# Engineering an antibody Fv against a phage tail assembly protein

The target is a phage tail assembly protein from Rhodomicrobium: MAAPAKETIYKLLVPVTFEGSERTEIKLRRVKARDIRDLEREDAGSAQTFFLISRLSGWPPEGVEEMDAADIEGVATIIEGFIGKKRPRR

The starting Fv, with its heavy (HC) and light (LC) chains each numbered sequentially, is: VH: EVKLVESGGGLVKPGGSLKLSCAASGFKFFSPGMSWIRQTPEKRLEWVATIITSNDDTYYPDSVKGRFTISKDNARNTLYLQMSSLRSGDTALYYCTRSEGIFYIILVWGQGTTVTVSS VL: DVLMTQTPLSLPVSLGDQASISCRSSQSLLLSFGIQGLEWYLQKPGQSPKLLIYKASRRLSGVPDRFSGSGSGTDFTLKISRVEAEDLGVYYCFQNLEFPLTFGSGTKLEIK

Here is the predicted structure of the unmutated complex.
Amino acid sequence: MAAPAKETIYKLLVPVTFEGSERTEIKLRRVKARDIRDLEREDAGSAQTFFLISRLSGWPPEGVEEMDAADIEGVATIIEGFIGKKRPRR
Amino acid sequence: EVKLVESGGGLVKPGGSLKLSCAASGFKFFSPGMSWIRQTPEKRLEWVATIITSNDDTYYPDSVKGRFTISKDNARNTLYLQMSSLRSGDTALYYCTRSEGIFYIILVWGQGTTVTVSS
Amino acid sequence: DVLMTQTPLSLPVSLGDQASISCRSSQSLLLSFGIQGLEWYLQKPGQSPKLLIYKASRRLSGVPDRFSGSGSGTDFTLKISRVEAEDLGVYYCFQNLEFPLTFGSGTKLEIK
């Protein structure tokens, strides 16, 4: 089995433009303990999700706020895998 | 502000069917899933069904699998629970719920709709 | 399936008392980075359940600091430092880690 990649690339369904540049993908580094420590300063729910996406991608909050809802879900699923949460079989 | 309003509860005989609805309003936040949770007459809370918002995957406990179907209509912003082969043990107050964020915390509960299964 | 065992089932108190409620899971609720898949809900009379604490110890915004959650792995505690009338109702622990999602049986906090 190959070692886990340092970054995961997610292809956006809906491109996002910020800072004058169109983005068609988002790269996510793996979660570190400091990310979870800092997350606890954010309100529960969506704010924590947006914080993690911004932190792991390097995107500014403005960019994350423009993402399509389906792309937020896709990225959130990747992040769930980083913290060990798994969906059970049907 | 997110609100959930359940309807469609009632009295039904064993073996019968019933379809619950949950009208959602005020969705402004990422929600990874919606669920039905029921409260028995003994005040126990039991998870009944979950649908994942992005891909419509569904999950059920063994106690209702094959008898209940969760579904949604995005255009009407409505969640459904189709119940069939109802038993006395299905008598409960049925809540519609909405989870938020990557921890799937339940931030929104409706007021519930009562289902009574009785001969 | 993850079994959630709450004790006591009924907790009579006087206003101003400290209250302590235990929840024990049949499997560890520990995720990566020390995250715990354990939540506490309060259902006041005539109301729907409402979240108080998530990740075992994190209070939801607006929850008074007299509520505190603690514990790790399989053993969890909710404490109320000084019970007020608005705190009366049924408390449920809940694991949101694995399907089927499961609640504890509830602890009714009531006046002696």

All structures and binding outcomes here are computational estimates, and none has been measured.

## The aromatic side chains and their neighbours

Candidate 1. Following HC F30L, HC F103S, LC L60M and LC L97W, the Fv is predicted to bind far more weakly than the starting design, which remains the reference, meaning the best design so far. In the reference, HC F30 rests on target I72, E73 and A76, and HC F103 on target L39 and I83. Losing these rings plausibly uncovers hydrophobic helix surface, but the candidate cannot be placed reliably on the target, so the cause is uncertain.

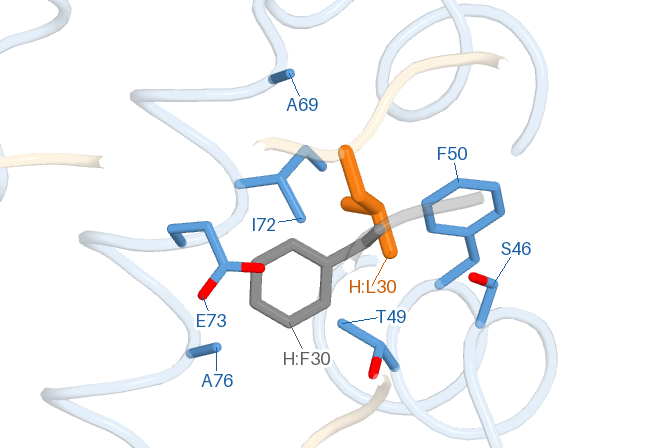
HC F30L is shown near target I72, E73 and A76, with the old side chain gray, the new one orange and target residues blue. Only one of the repeated predictions is pictured each time, with dashes for its possible hydrogen bonds; the description keeps to bonds found in a majority of the models.

Candidate 2. For this binder, HC Y59F, HC E100L, HC G101S and LC F33Y are predicted to hinder binding. LC F33 ordinarily nestles among target V31, K32, A33, I36 and I83, where an added hydroxyl may be costly to bury. HC E100 and G101 skirt target G45 and S46, perhaps with little spare room. No dependable model of the new complex tests either idea, and the reference stands.

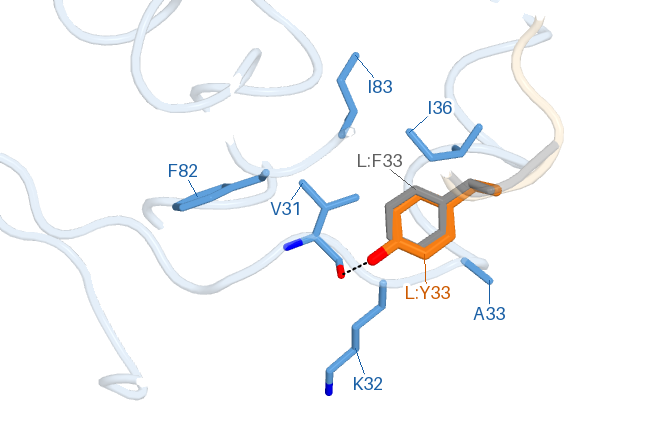
LC F33Y is shown with target V31, I36 and I83.

Candidate 3. The binder bearing HC P32A, HC I105R, LC L60F and LC L97I is expected to underperform the reference and is set aside. Of the original residues, only HC I105 makes a substantial contact, against target A44. A long, charged arginine may suit that small nonpolar partner poorly, although the new contacts are unresolved.

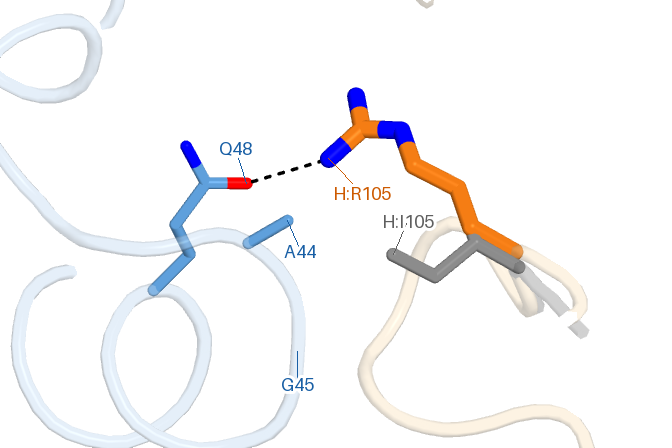
HC I105R is shown with target A44, G45 and Q48.

Candidate 4. If HC T53N, HC Y104W, LC S32N and LC F99Y are applied, predicted binding goes up. HC W104 keeps the tyrosine's hydrogen bond to target E80 and its packing on E80 and K85, while exchanging a hydrogen bond to R87 for packing. LC N32 still engages target I83 and adds a hydrogen bond to the F82 backbone. HC N53 only grazes target E73, and LC Y99 stays on target P88. The broader ring and an amide suited to exposed backbone at a helix end may both contribute, though neither is tested alone. All four edits enter the reference.

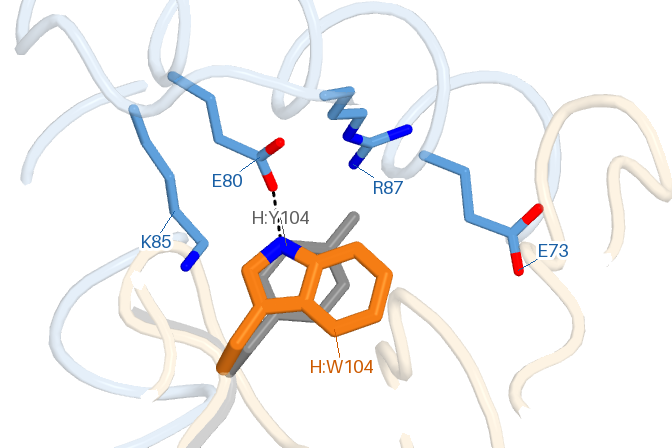
HC Y104W is shown with target E80, K85 and R87.

## Around target K85 and E40

Candidate 5. Should HC S54Y, LC K55N, LC S61H and LC N96E be adopted, the target is predicted to be held about equally tightly. HC Y54 gains packing on target E73 and G74, and LC E96 replaces a backbone hydrogen bond to target K85 with a salt bridge. However, LC N55 gives up the lysine's salt bridge to target E40. Gains and losses may cancel, and the reference is unchanged.

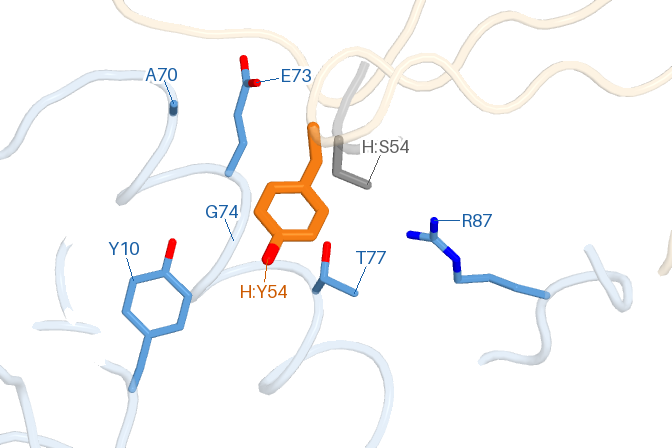
HC S54Y is shown with target E73 and G74.

Candidate 6. Following HC I105W and LC N96Y, modelled binding is much weaker. HC W105 loses the packing on target A44, and LC Y96 loses the hydrogen bond to target K85. The Fv shifts, taking HC F30 off target T49 and HC I102 off target E80. The large rings probably do not fit the original arrangement, and new contacts elsewhere appear not to compensate. Neither edit is kept.

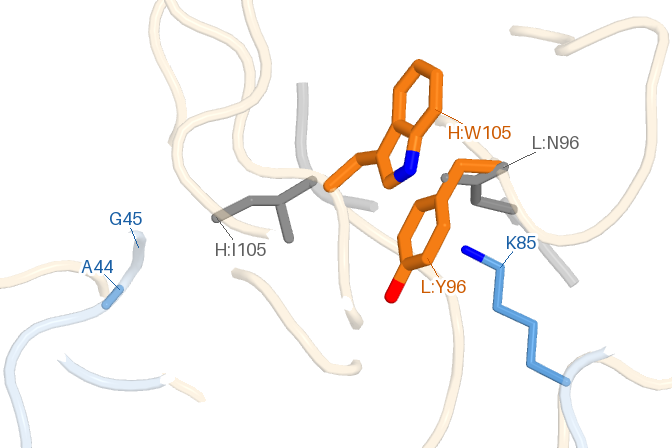
HC I105W and LC N96Y are shown with target A44, G45 and K85.

## The helix carrying target E80 and I83

Candidate 7. For this binder, HC K28S and HC F30Y help predicted binding. HC Y30 retains packing on target T49, E73 and A76, and now hydrogen-bonds to target E80 and, through backbone, to S46. Neighbouring HC F29 also gains contacts with target S46, T49 and I53. Since HC S28 only brushes the target, the likelier contributor is the tyrosine, whose hydroxyl can pair with a carboxylate while its ring covers the helix. The edits are not separated, and both are carried forward.

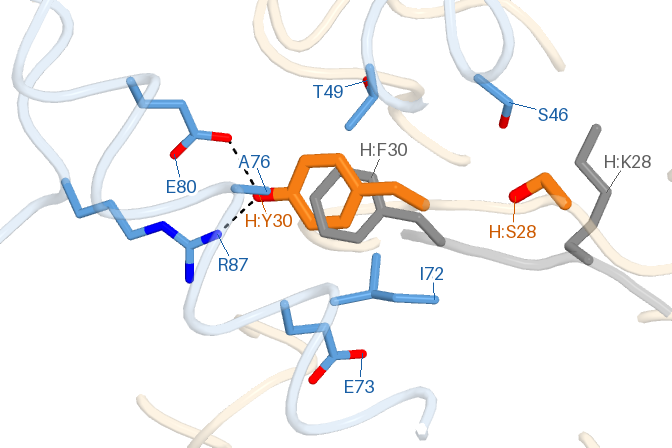
HC F30Y and HC K28S are shown with target S46, T49, E73 and E80.

Candidate 8. The binder bearing HC Y30R, HC P32R, LC N32F and LC Y54E is predicted to fall far short of the reference and is dropped. The edits remove the side chains that hydrogen-bond to target E80 (HC Y30), the target F82 backbone (LC N32) and target Q48 (LC Y54). These losses could explain the result, but no trustworthy placement shows what the replacements do.

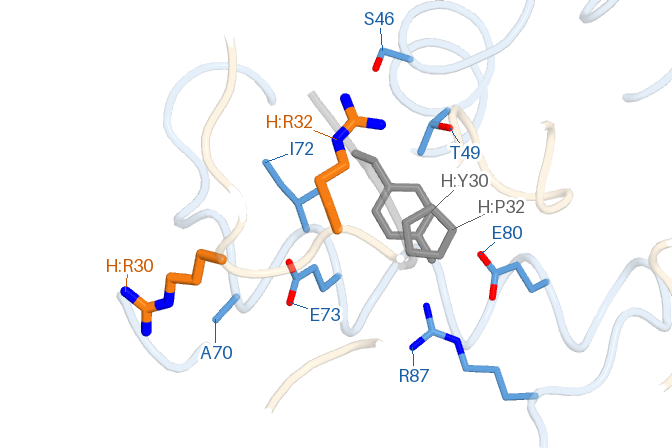
HC Y30R and HC P32R, laid onto the reference's pose, are shown with target T49, E73 and E80.

Candidate 9. If HC D57E, LC N32M, LC I35R and LC R58Y are applied, computed binding drops sharply. LC M32 still touches target I83 but loses the hydrogen bonds to the target backbone. LC R35 leaves target I36 and I83 for a salt bridge with E40, while LC Y58 trades its own salt bridge there for a hydrogen bond. HC E57 pairs with target R87, and HC Y59 comes off target P88 and R89. The new charge pairs seem a poor exchange for the lost packing and backbone bonds, so the reference stands.

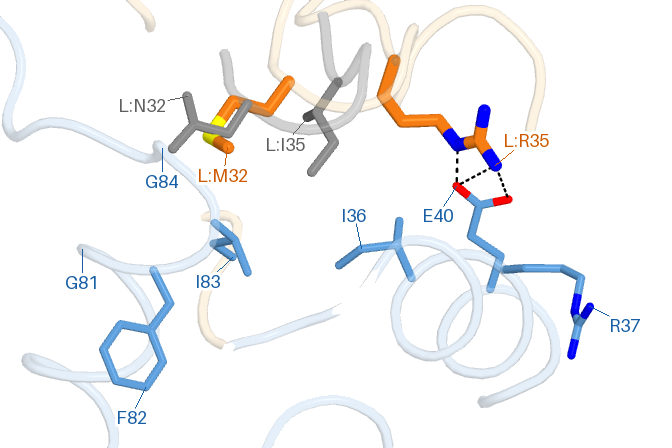
LC N32M and LC I35R are shown with target I36, E40, F82 and I83.

Candidate 10. Should HC W104N and LC Y54I be adopted, the target is expected to be held far more weakly. Where the tryptophan covers target E80, K85 and R87, HC N104 hardly reaches E80 and K85. LC I54 loses the hydrogen bond to target Q48 and most contact with A44. Both sites appear to need the reach of a ring with a polar group, though their shares of the loss are unknown. The edits are discarded.

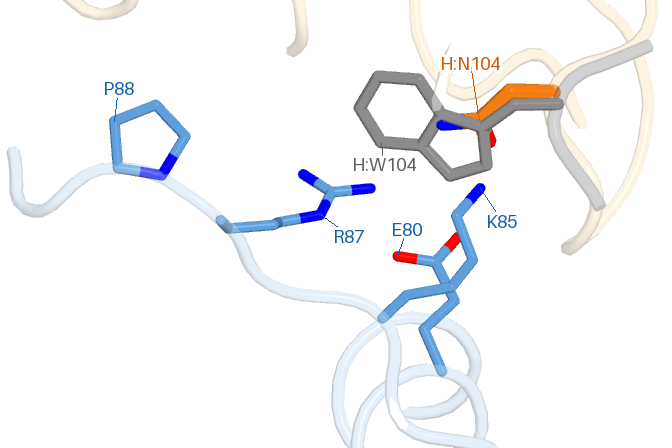
HC W104N is shown with target E80, K85 and R87.

## Around target S46 and the CDR-L1 edge

Candidate 11. Following HC F29G and LC L31M, the Fv is predicted to bind about as strongly as before. HC G29 gives up a backbone hydrogen bond to target S46 and extensive packing that includes T49, F50, I53, V64 and I72. LC M31 settles onto target I83 and K85, which the leucine only skims. Either that gain offsets the loss, or the phenylalanine contributes less than its contacts suggest. The reference is retained.

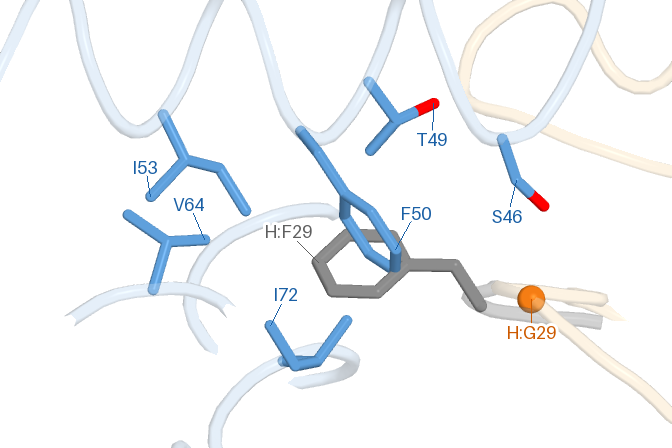
HC F29G is shown with target S46, F50, I53 and V64.

Candidate 12. For this binder, HC F29G, HC I105L, LC L31M and LC R58S together are predicted to help binding. Comparison with candidate 11 points to HC I105L, LC R58S or both as the difference. Each makes less contact itself: HC L105 eases away from target A44, and LC S58 replaces packing and a salt bridge at target E40 with a hydrogen bond. Elsewhere, HC E100 gains packing on target G45 and a hydrogen bond to the S46 backbone, and HC S54 bonds to target E73. The benefit may therefore come from better seating of other residues. All four edits join the reference.

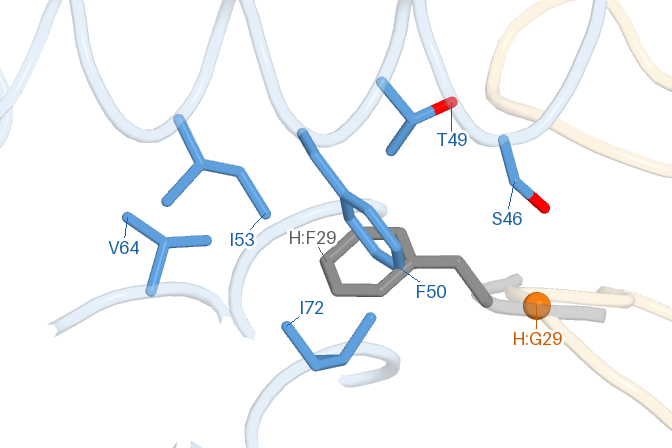
HC F29G is shown with target S46, T49, F50 and I72.

## The hydrophobic helix faces and the target's tail

Candidate 13. The binder bearing HC P32I, HC Y59W, LC F33W and LC S58Y is computed to perform far below the reference and is not kept. LC W33 loses target I83, and HC W59 moves from target R89 and R90 toward R87. Although HC I32 and LC Y58 add packing, the hydrogen bonds from HC Y30 to target E80 and from HC E100 to the target S46 backbone disappear. The extra bulk may unseat a close fit.

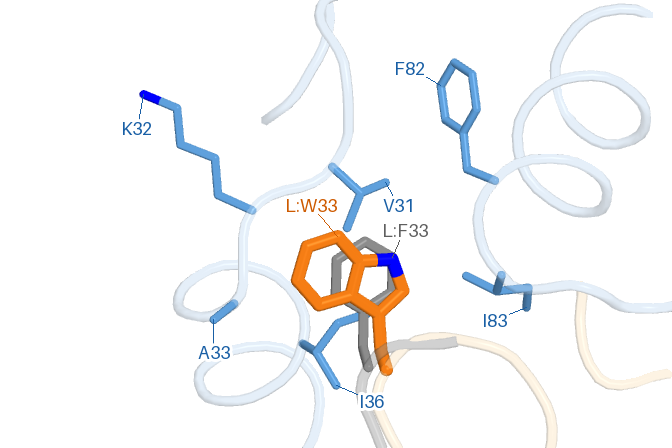
LC F33W is shown with target V31, A33, I36 and I83.

Candidate 14. If HC S31E, HC S54N, HC E100G and HC I102Y are applied, predicted binding falls steeply. HC I102 fits among target T49, A76, I79, E80 and I83, whereas the tyrosine makes only glancing contact, suggesting a pocket too tight for it. HC G100 loses the hydrogen bonds to target S46, HC N54 loses target E73, and HC Y30 no longer bonds to target S46 or E80. No single edit can be blamed, and none is kept.

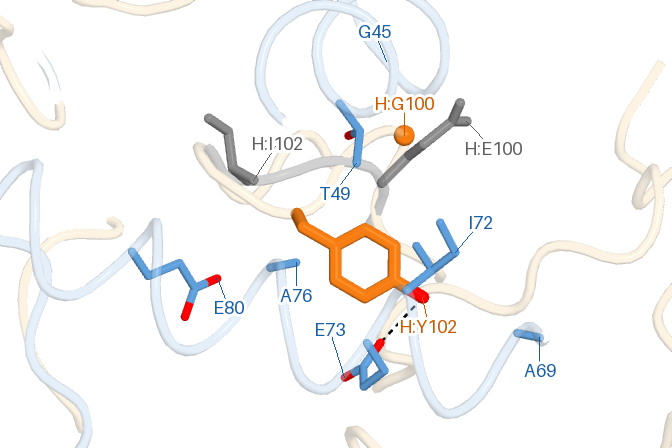
HC I102Y and HC E100G are shown with target G45, T49, A76 and E80.

Candidate 15. Should HC G29I, HC P32V, HC I52L and LC I35L be adopted, the modelled hold on the target weakens. LC L35 preserves packing on target I36 and I83, and the other edited sites have little contact before or after, so their own contacts do not explain the result. The effect may be indirect, since HC Y30 loses contacts with target S46, I72 and E73. The reference stays.

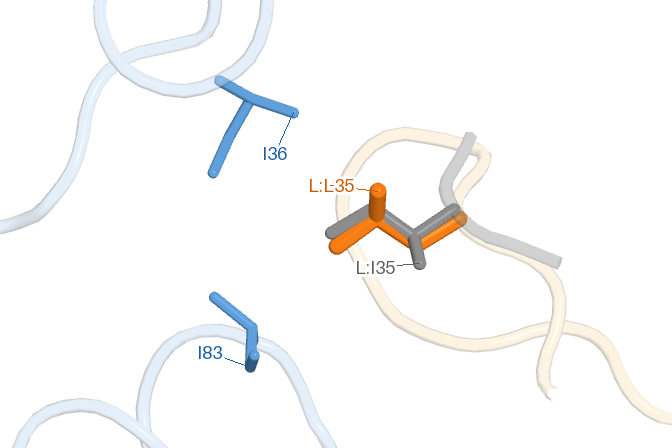
LC I35L is shown with target I36 and I83.

Candidate 16. Following HC G29K and HC Y59R, the Fv is predicted to bind far more weakly. HC Y59 lies along target P88, R89 and R90, but the arginine offers only a hydrogen bond to the P88 backbone and may be repelled by this basic tail. HC K29 scarcely meets the target, while HC Y30 and HC S54 lose their hydrogen bonds to target E80 and E73. Both edits are set aside.

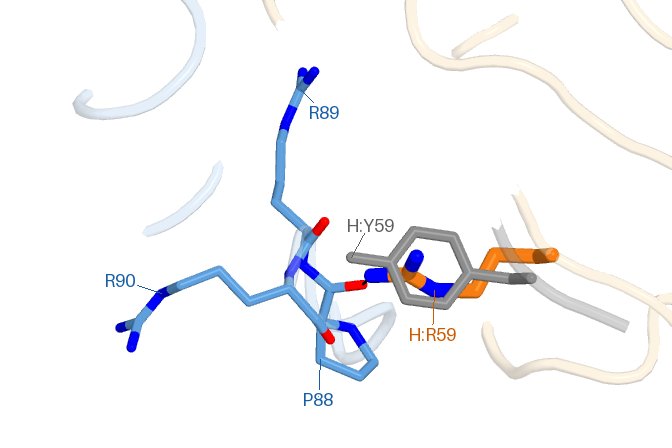
HC Y59R is shown with target P88, R89 and R90.

## The whole interface

The best design overall is candidate 12, which is predicted to bind far better than the start. It carries HC K28S, F29G, F30Y, T53N, Y104W and I105L, with LC L31M, S32N, R58S and F99Y.

Its sequence is: VH: EVKLVESGGGLVKPGGSLKLSCAASGFSGYSPGMSWIRQTPEKRLEWVATIINSNDDTYYPDSVKGRFTISKDNARNTLYLQMSSLRSGDTALYYCTRSEGIFWLILVWGQGTTVTVSS VL: DVLMTQTPLSLPVSLGDQASISCRSSQSLLMNFGIQGLEWYLQKPGQSPKLLIYKASSRLSGVPDRFSGSGSGTDFTLKISRVEAEDLGVYYCFQNLEYPLTFGSGTKLEIK

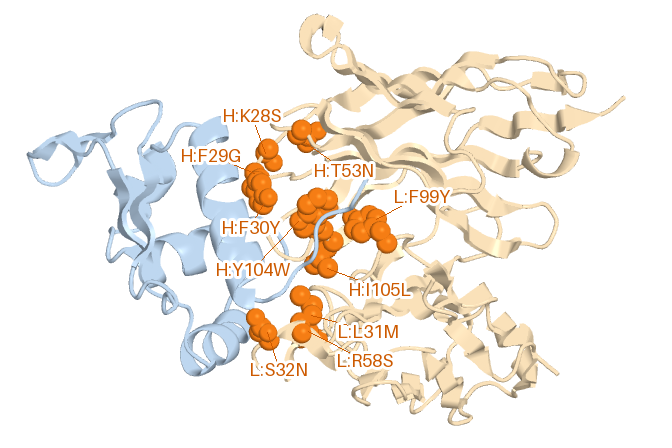
The final complex is shown with the target pale blue, the binder pale orange and side chains that differ from the start as orange spheres.

The predictions favor closely fitted hydrophobic side chains around target I83: isoleucine at HC 102, phenylalanine at HC 103 and LC 33, and an aliphatic residue at LC 35. They favor rings that can also hydrogen-bond, with HC Y30 and HC W104 at target E80 and LC Y54 at target Q48. Polar residues complete the fit, with LC N32 at the target F82 and I83 backbone, HC E100 at target S46, HC S54 at target E73 and LC N96 at target K85. Tyrosines at HC 59 and LC 99 support the target's basic tail.

Because the edits come in groups, cautions about single positions remain inferences. The predictions argue against shrinking HC 103 or HC 104, against bulkier rings at HC 102, HC 105 or LC 33, and against arginine at the packing positions HC 30, HC 59, HC 105 and LC 35. They also discourage gaining a salt bridge at the expense of established packing and backbone hydrogen bonds.